User: The target is a gamma-glutamylcyclotransferase family protein from a Syntrophomonadaceae bacterium.

Target sequence: MGELVFVYGTLMREQGNHRRFFQGNPEVEFVDEGVVEGLGLYKVAAGYPGAVREKGAFTRGEVFRVSRRVLRSLDLLEDEGDLYIRRKTQVRLQSGAMVEAWVYLWNRKPDPKTRVSEHEQPWCSSSPTGKRIL

Starting minibinder: MSEEERRRAVRRAIRIARRLLRAVRERGMSLQVAEMRGLLAMADMPRPLRRRVRDEIQEAAERSGDAEELLEEVIRIFERALQ

Computed backbone of the complex, before any changes:
Amino acid sequence: MGELVFVYGTLMREQGNHRRFFQGNPEVEFVDEGVVEGLGLYKVAAGYPGAVREKGAFTRGEVFRVSRRVLRSLDLLEDEGDLYIRRKTQVRLQSGAMVEAWVYLWNRKPDPKTRVSEHEQPWCSSSPTGKRIL
Amino acid sequence: MSEEERRRAVRRAIRIARRLLRAVRERGMSLQVAEMRGLLAMADMPRPLRRRVRDEIQEAAERSGDAEELLEEVIRIFERALQ
Repeated sequence: MGELVFVYGTLMREQGNHRRFFQGNPEVEFVDEGVVEGLGLYKVAAGYPGAVREKGAFTRGEVFRVSRRVLRSLDLLEDEGDLYIRRKTQVRLQSGAMVEAWVYLWNRKPDPKTRVSEHEQPWCSSSPTGKRIL
Repeated sequence: MSEEERRRAVRRAIRIARRLLRAVRERGMSLQVAEMRGLLAMADMPRPLRRRVRDEIQEAAERSGDAEELLEEVIRIFERALQ
């Protein structure tokens, strides 16, 4: 039994925090790729994105099943309650199914100039060095 | 939070991190599991300290190619936070 989490940044497969925290972790299972409608995606910092509610936008990402312990750890990783706010939302999976999952929404007003257009998604780190990114 | 409460939270974090390091070395705990549970070690720290410590751990992770070495550095970071 576990919690579903939709991620759209550094926790996605091939990204730094996936390698650091998710890959090979028995408390974490990849479910599918997915899309959340009504979320705009922004480069809120040099190494990570943030999504906010935005009509007409969507955000591509991945859904994982995680233990409650992992979910609590993610809250600390994302500074939940300040930088991000965790909310349940509907995710359309690549399989076609609709699921409810937790999403970390950016809790600040993003700079419009940092918007990641839908055709440039999923987000990818721009760091070419392969360094781990939190 | 009082200075005493802060020190207590840091001491608890050190105990947790040392337990995790032993679990990796002696019981074969996955390094990814240990790192993930290590985030929980900071749960009782006041937010400004937690943010600073999290940033220091991130910098150490960028330098380290070995998660066991990273856990040792995490313990050192927490020990400095007692200062």

All structures here, and all gains, losses and ties in binding, are computed rather than measured.

True or false: L to F at binder position 40 weakens predicted binding.

Reply: True, by a large margin. L40, in the binder's second helix, rests against the target's R69 and R72. With phenylalanine, no reliable complex is predicted, suggesting that the rigid ring does not fit there. The starting design remains the incumbent.

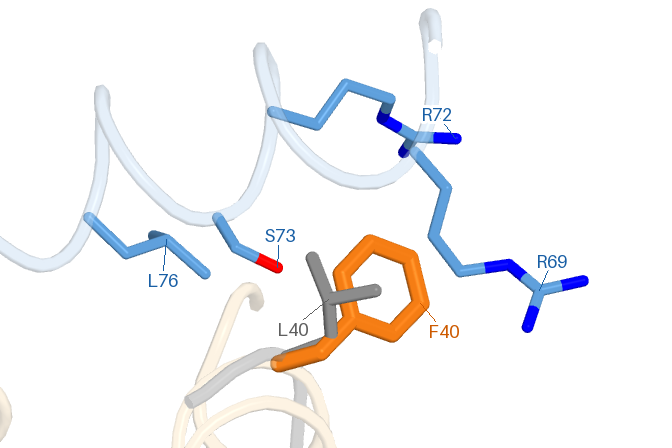
L to F at position 40, with the old side chain gray, the new one orange, and target R69, R72, S73 and L76 blue. Only one of the repeated predictions is pictured each time, with dashes for its possible hydrogen bonds; the description keeps to bonds found in a majority of the models.

User: Is predicted binding better after E to Y at position 35 and R to L at position 37, or not?

Reply: Much better, and this becomes the incumbent. Both sit in the second helix. Y35 gives up E35's salt bridge to target R20 but still lies against R20 and F21, which plausibly suit an aromatic ring. L37 loses R37's salt bridge to target E27, but also removes a positive charge beside R69, which it only grazes. Binder Q32 gains a hydrogen bond to the target's Q23 backbone, while M36 loses one to S73. Neither substitution can be credited alone.

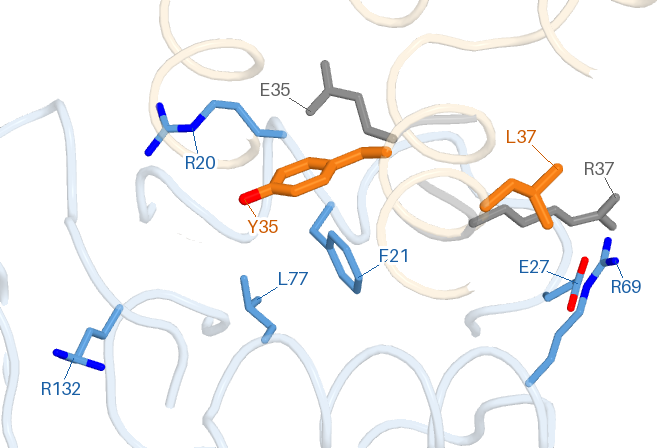
E to Y at position 35 and R to L at position 37, with target R20, F21, E27 and R69.

User: Is the variant with A to L at position 43 worth synthesizing for tighter binding?

Reply: No, it is predicted to bind worse, so A43 stays. Both residues touch target L76 from the loop after the binder's second helix. The contacts don't explain the loss, though leucine may crowd the loop.

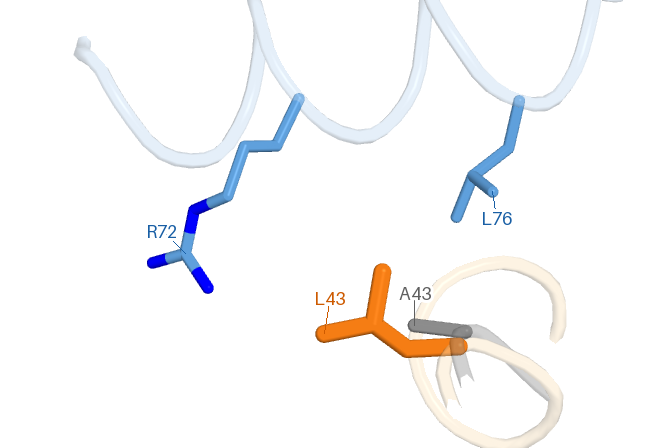
A to L at position 43, with target R72 and L76.

User: Do V to T at position 33 and M to F at position 36 give a predicted affinity gain?

Reply: No, a large loss, with no dependable pose. In the incumbent's second helix, V33 brushes target N25 and P26, while M36 nestles against R69 and V70. A ring may fit poorly where flexible methionine sits, but the polar threonine could also contribute.

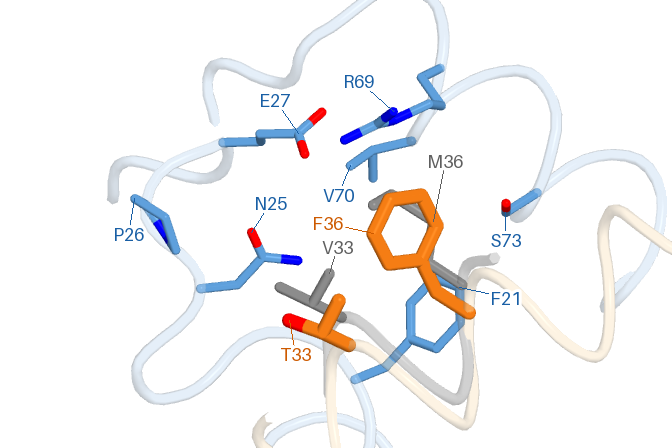
V to T at position 33 and M to F at position 36, with target N25, P26, R69 and V70.

User: With Q to N at position 32, is the variant predicted to outperform the incumbent?

Reply: No, it is the poorer binder in the model. From the second helix, Q32 hydrogen-bonds to the target backbone at R19 and Q23. Asparagine keeps the Q23 bond and the contact with F21, and picks up N25, but loses R19 and R20. Being one carbon shorter, it probably cannot span the site.

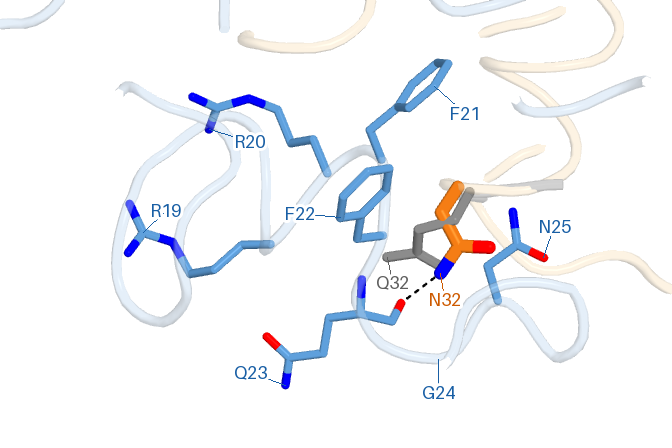
Q to N at position 32, with target R19, R20, F21 and Q23.

User: True or false: L to F at position 39 with A to V at position 43 weakens predicted binding.

Reply: True, greatly. Binder L39, in the second helix, touches target F21 and L77. F39 keeps both and adds L76, while V43 loses alanine's steady contact with L76. The bulkier pair may fit this hydrophobic patch less well, though their effects cannot be separated.

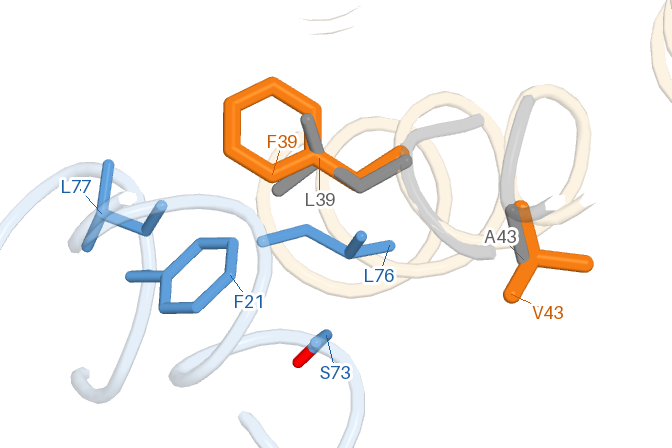
L to F at position 39 and A to V at position 43, with target F21, L76 and L77.

User: Is predicted binding better after R to N at position 51 and R to G at position 54, or not?

Reply: It is far worse, and no convincing complex emerges. In the binder's third helix, R51 forms salt bridges with target D79 and D82, and R54 hydrogen-bonds to the L77 backbone. The replacements lack arginine's charge and reach, and glycine may also loosen the helix.

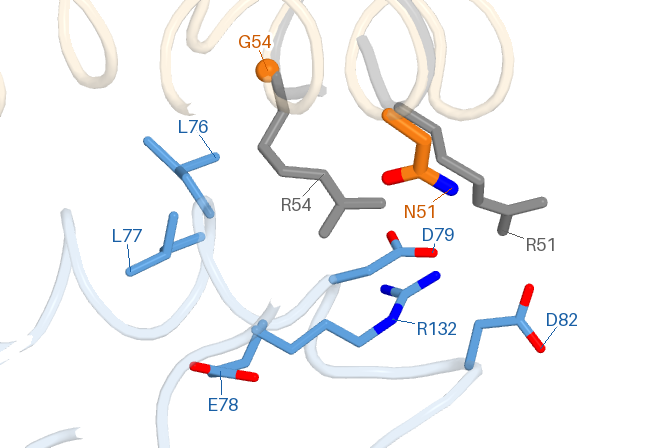
R to N at position 51 and R to G at position 54, laid onto the earlier pose, with target L77, D79 and D82.

User: Is the variant with E to R at position 62 worth making?

Reply: Likely yes: predicted binding improves, making it the incumbent. In the third helix, E62 touches target R20 and T129. R62 keeps only R20, bringing like charges together, which is normally unfavorable. Binder Q58 gains contact with target L77, which may help, but the contacts don't clearly explain the improvement.

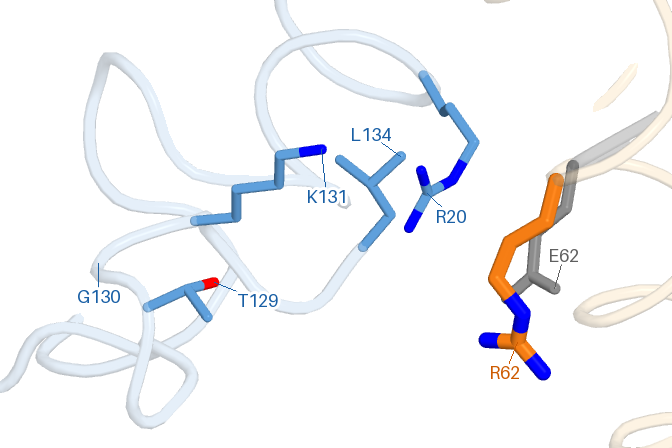
E to R at position 62, with target R20 and T129.

User: Do L to V at position 40 and R to Q at position 54 raise predicted affinity?

Reply: No, they lower it sharply, leaving no trustworthy pose. Valine may be too short to reach target R72 and S73 as L40 does, and glutamine may not reproduce R54's hydrogen bond to the L77 backbone. Either could be responsible.

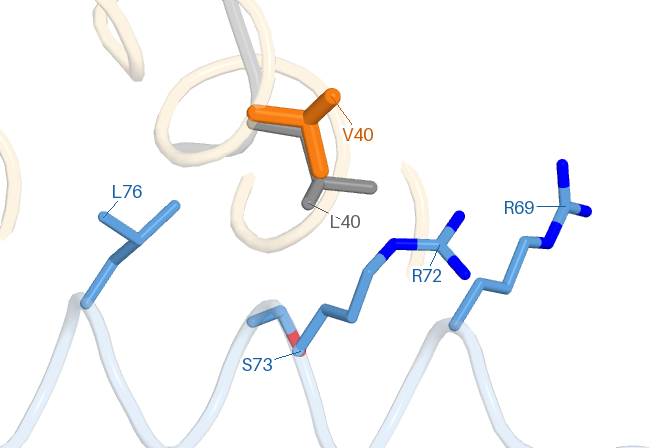
L to V at position 40, laid onto the earlier pose, with target R69, R72, S73 and L76.

User: Does M to L at position 36 make a better binder than the incumbent in the model?

Reply: No, a poorer one. Both side chains touch target F21, R69, V70 and S73, so the contacts offer no explanation. Unbranched methionine may simply mold to this spot better.

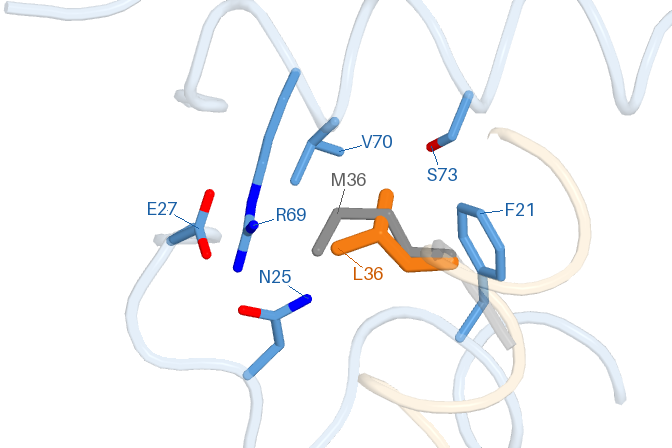
M to L at position 36, with target F21, R69, V70 and S73.

User: True or false: Q to N at position 32 with A to G at position 43 weakens predicted binding.

Reply: True, substantially. N32 again misses the target's R19 backbone, and G43 has no methyl group to hold against L76. Binder Y35 also loses L77, and M36 loses S73. Asparagine alone cost less, so glycine probably adds to the damage, although that comparison involved an earlier incumbent.

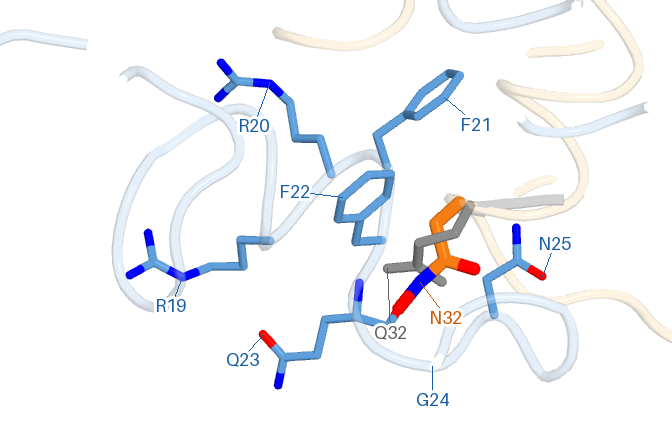
Q to N at position 32, with target R19, R20, F21 and Q23.

User: Is predicted binding better after L to A at position 39, or not?

Reply: Far worse, with no credible bound arrangement. Alanine probably leaves a gap where L39 meets target F21 and L77, which points to this hydrophobic contact as an anchor.

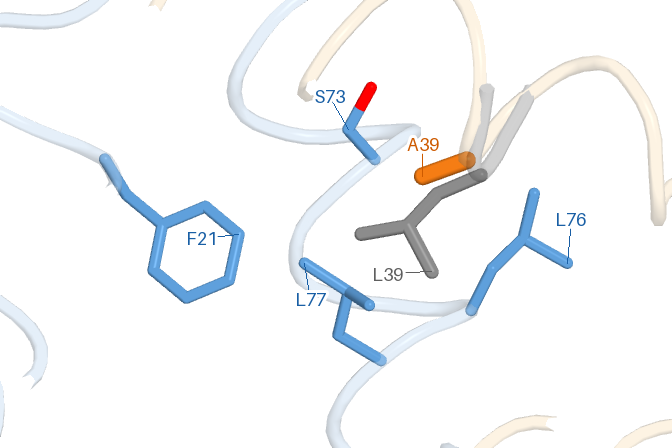
L to A at position 39, with target F21 and L77.

User: Is the variant with Y to G at position 35 worth synthesizing?

Reply: No, it is expected to bind much worse. The incumbent's Y35 covers target R20, F21 and L77, whereas glycine only skims F21. Binder Q32 also loses its bond to Q23, and new contacts with S73 and R69 evidently don't compensate. Both the missing ring and a floppier helix could matter.

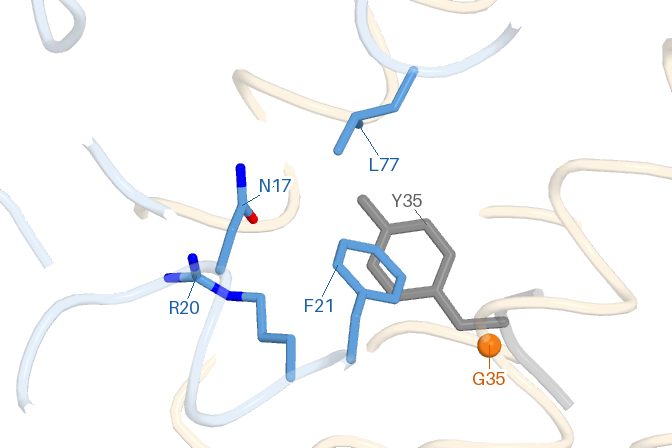
Y to G at position 35, with target R20, F21 and L77.

User: Is R to D at position 47 a predicted gain-of-affinity substitution?

Reply: No, computed affinity drops steeply and the pose becomes uncertain. From the third helix, R47 forms a salt bridge with target D79, hydrogen-bonds to the E80 backbone and touches D82. This acidic loop probably repels aspartate.

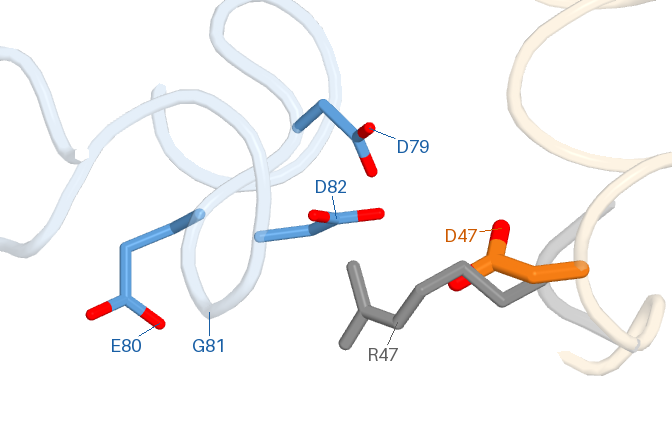
R to D at position 47, laid onto the earlier pose, with target D79, E80 and D82.

User: With S to I at position 30, is the variant predicted to beat the incumbent?

Reply: Yes, and it becomes the new incumbent. In the loop before the binder's second helix, S30 hardly reaches target G24, while I30 settles against it. Glycine leaves its backbone exposed, and a larger nonpolar side chain plausibly covers it better.

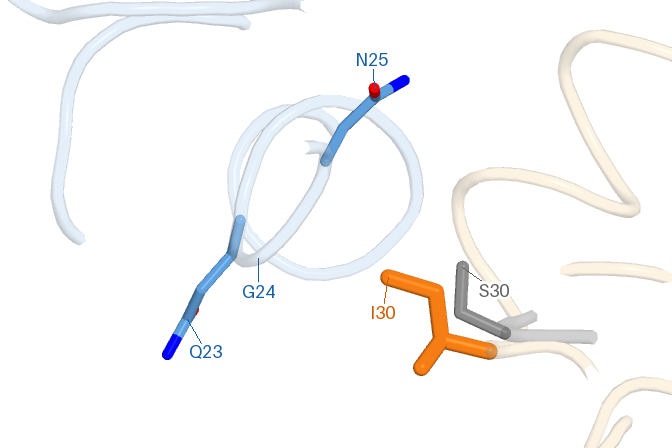
S to I at position 30, with target Q23, G24 and N25.

User: True or false: Q to H at position 32 with L to F at position 39 weakens predicted binding.

Reply: True, and the loss is large. H32 trades hydrogen bonds to the target's R19 and Q23 backbone for one to G24. F39 keeps L77 but loses F21, and binder I30 loses G24. A new hydrogen bond from Y35 to target N17 apparently cannot make up for this rearrangement, which cannot be assigned to either substitution alone.

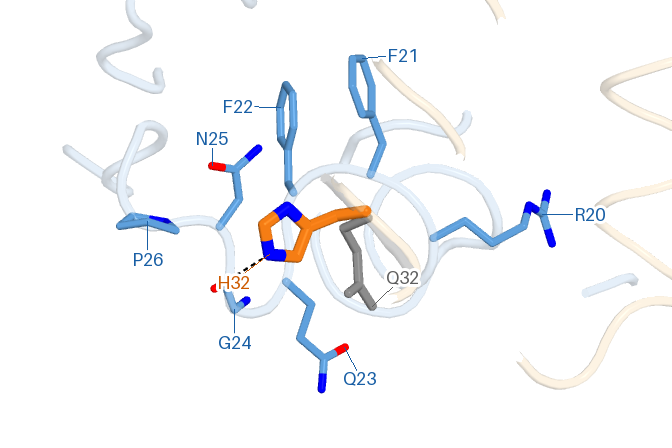
Q to H at position 32 and L to F at position 39, with target F21, Q23 and G24.

User: Which design comes out best, and what does this target want?

Reply: The best carries Y35, L37, R62 and I30, and is predicted to bind far better than the start, with a confidently modelled interface.

Final sequence: MSEEERRRAVRRAIRIARRLLRAVRERGMILQVAYMLGLLAMADMPRPLRRRVRDEIQEAARRSGDAEELLEEVIRIFERALQ

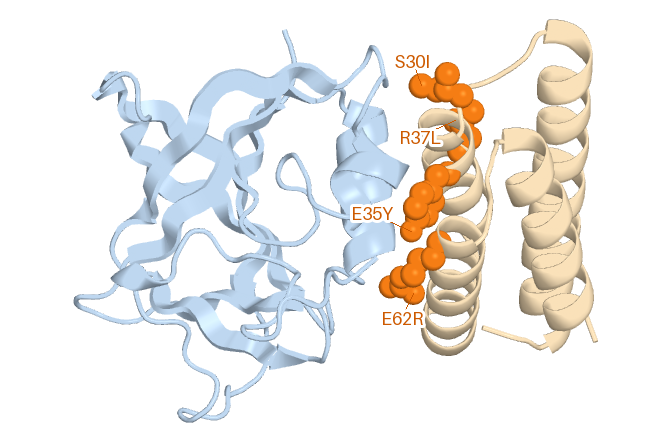
The final complex, with the target pale blue, the binder pale orange, and side chains differing from the start as orange spheres.

The predictions favor a closely fitted hydrophobic center on the binder: tyrosine at 35 and leucine at 39 over target F21 and L77, methionine at 36 and leucine at 40 along the helix bearing R69 to S73, and alanine at 43 against L76.

On one flank, they favor binder Q32 for backbone hydrogen bonds and I30 against target G24. On the other, they favor arginines at 47 and 51 facing the acidic loop, and at 54 reaching the L77 backbone, though 51 and 54 change only in paired substitutions. R62 helps for unclear reasons, and L37's own contribution is unknown.

They argue against shrinking binder positions 32, 35 or 39, enlarging 43, branching at 36, placing a ring at 40 or putting a negative charge at 47. Phenylalanine at 36 or 39 also fares badly, though only alongside other substitutions.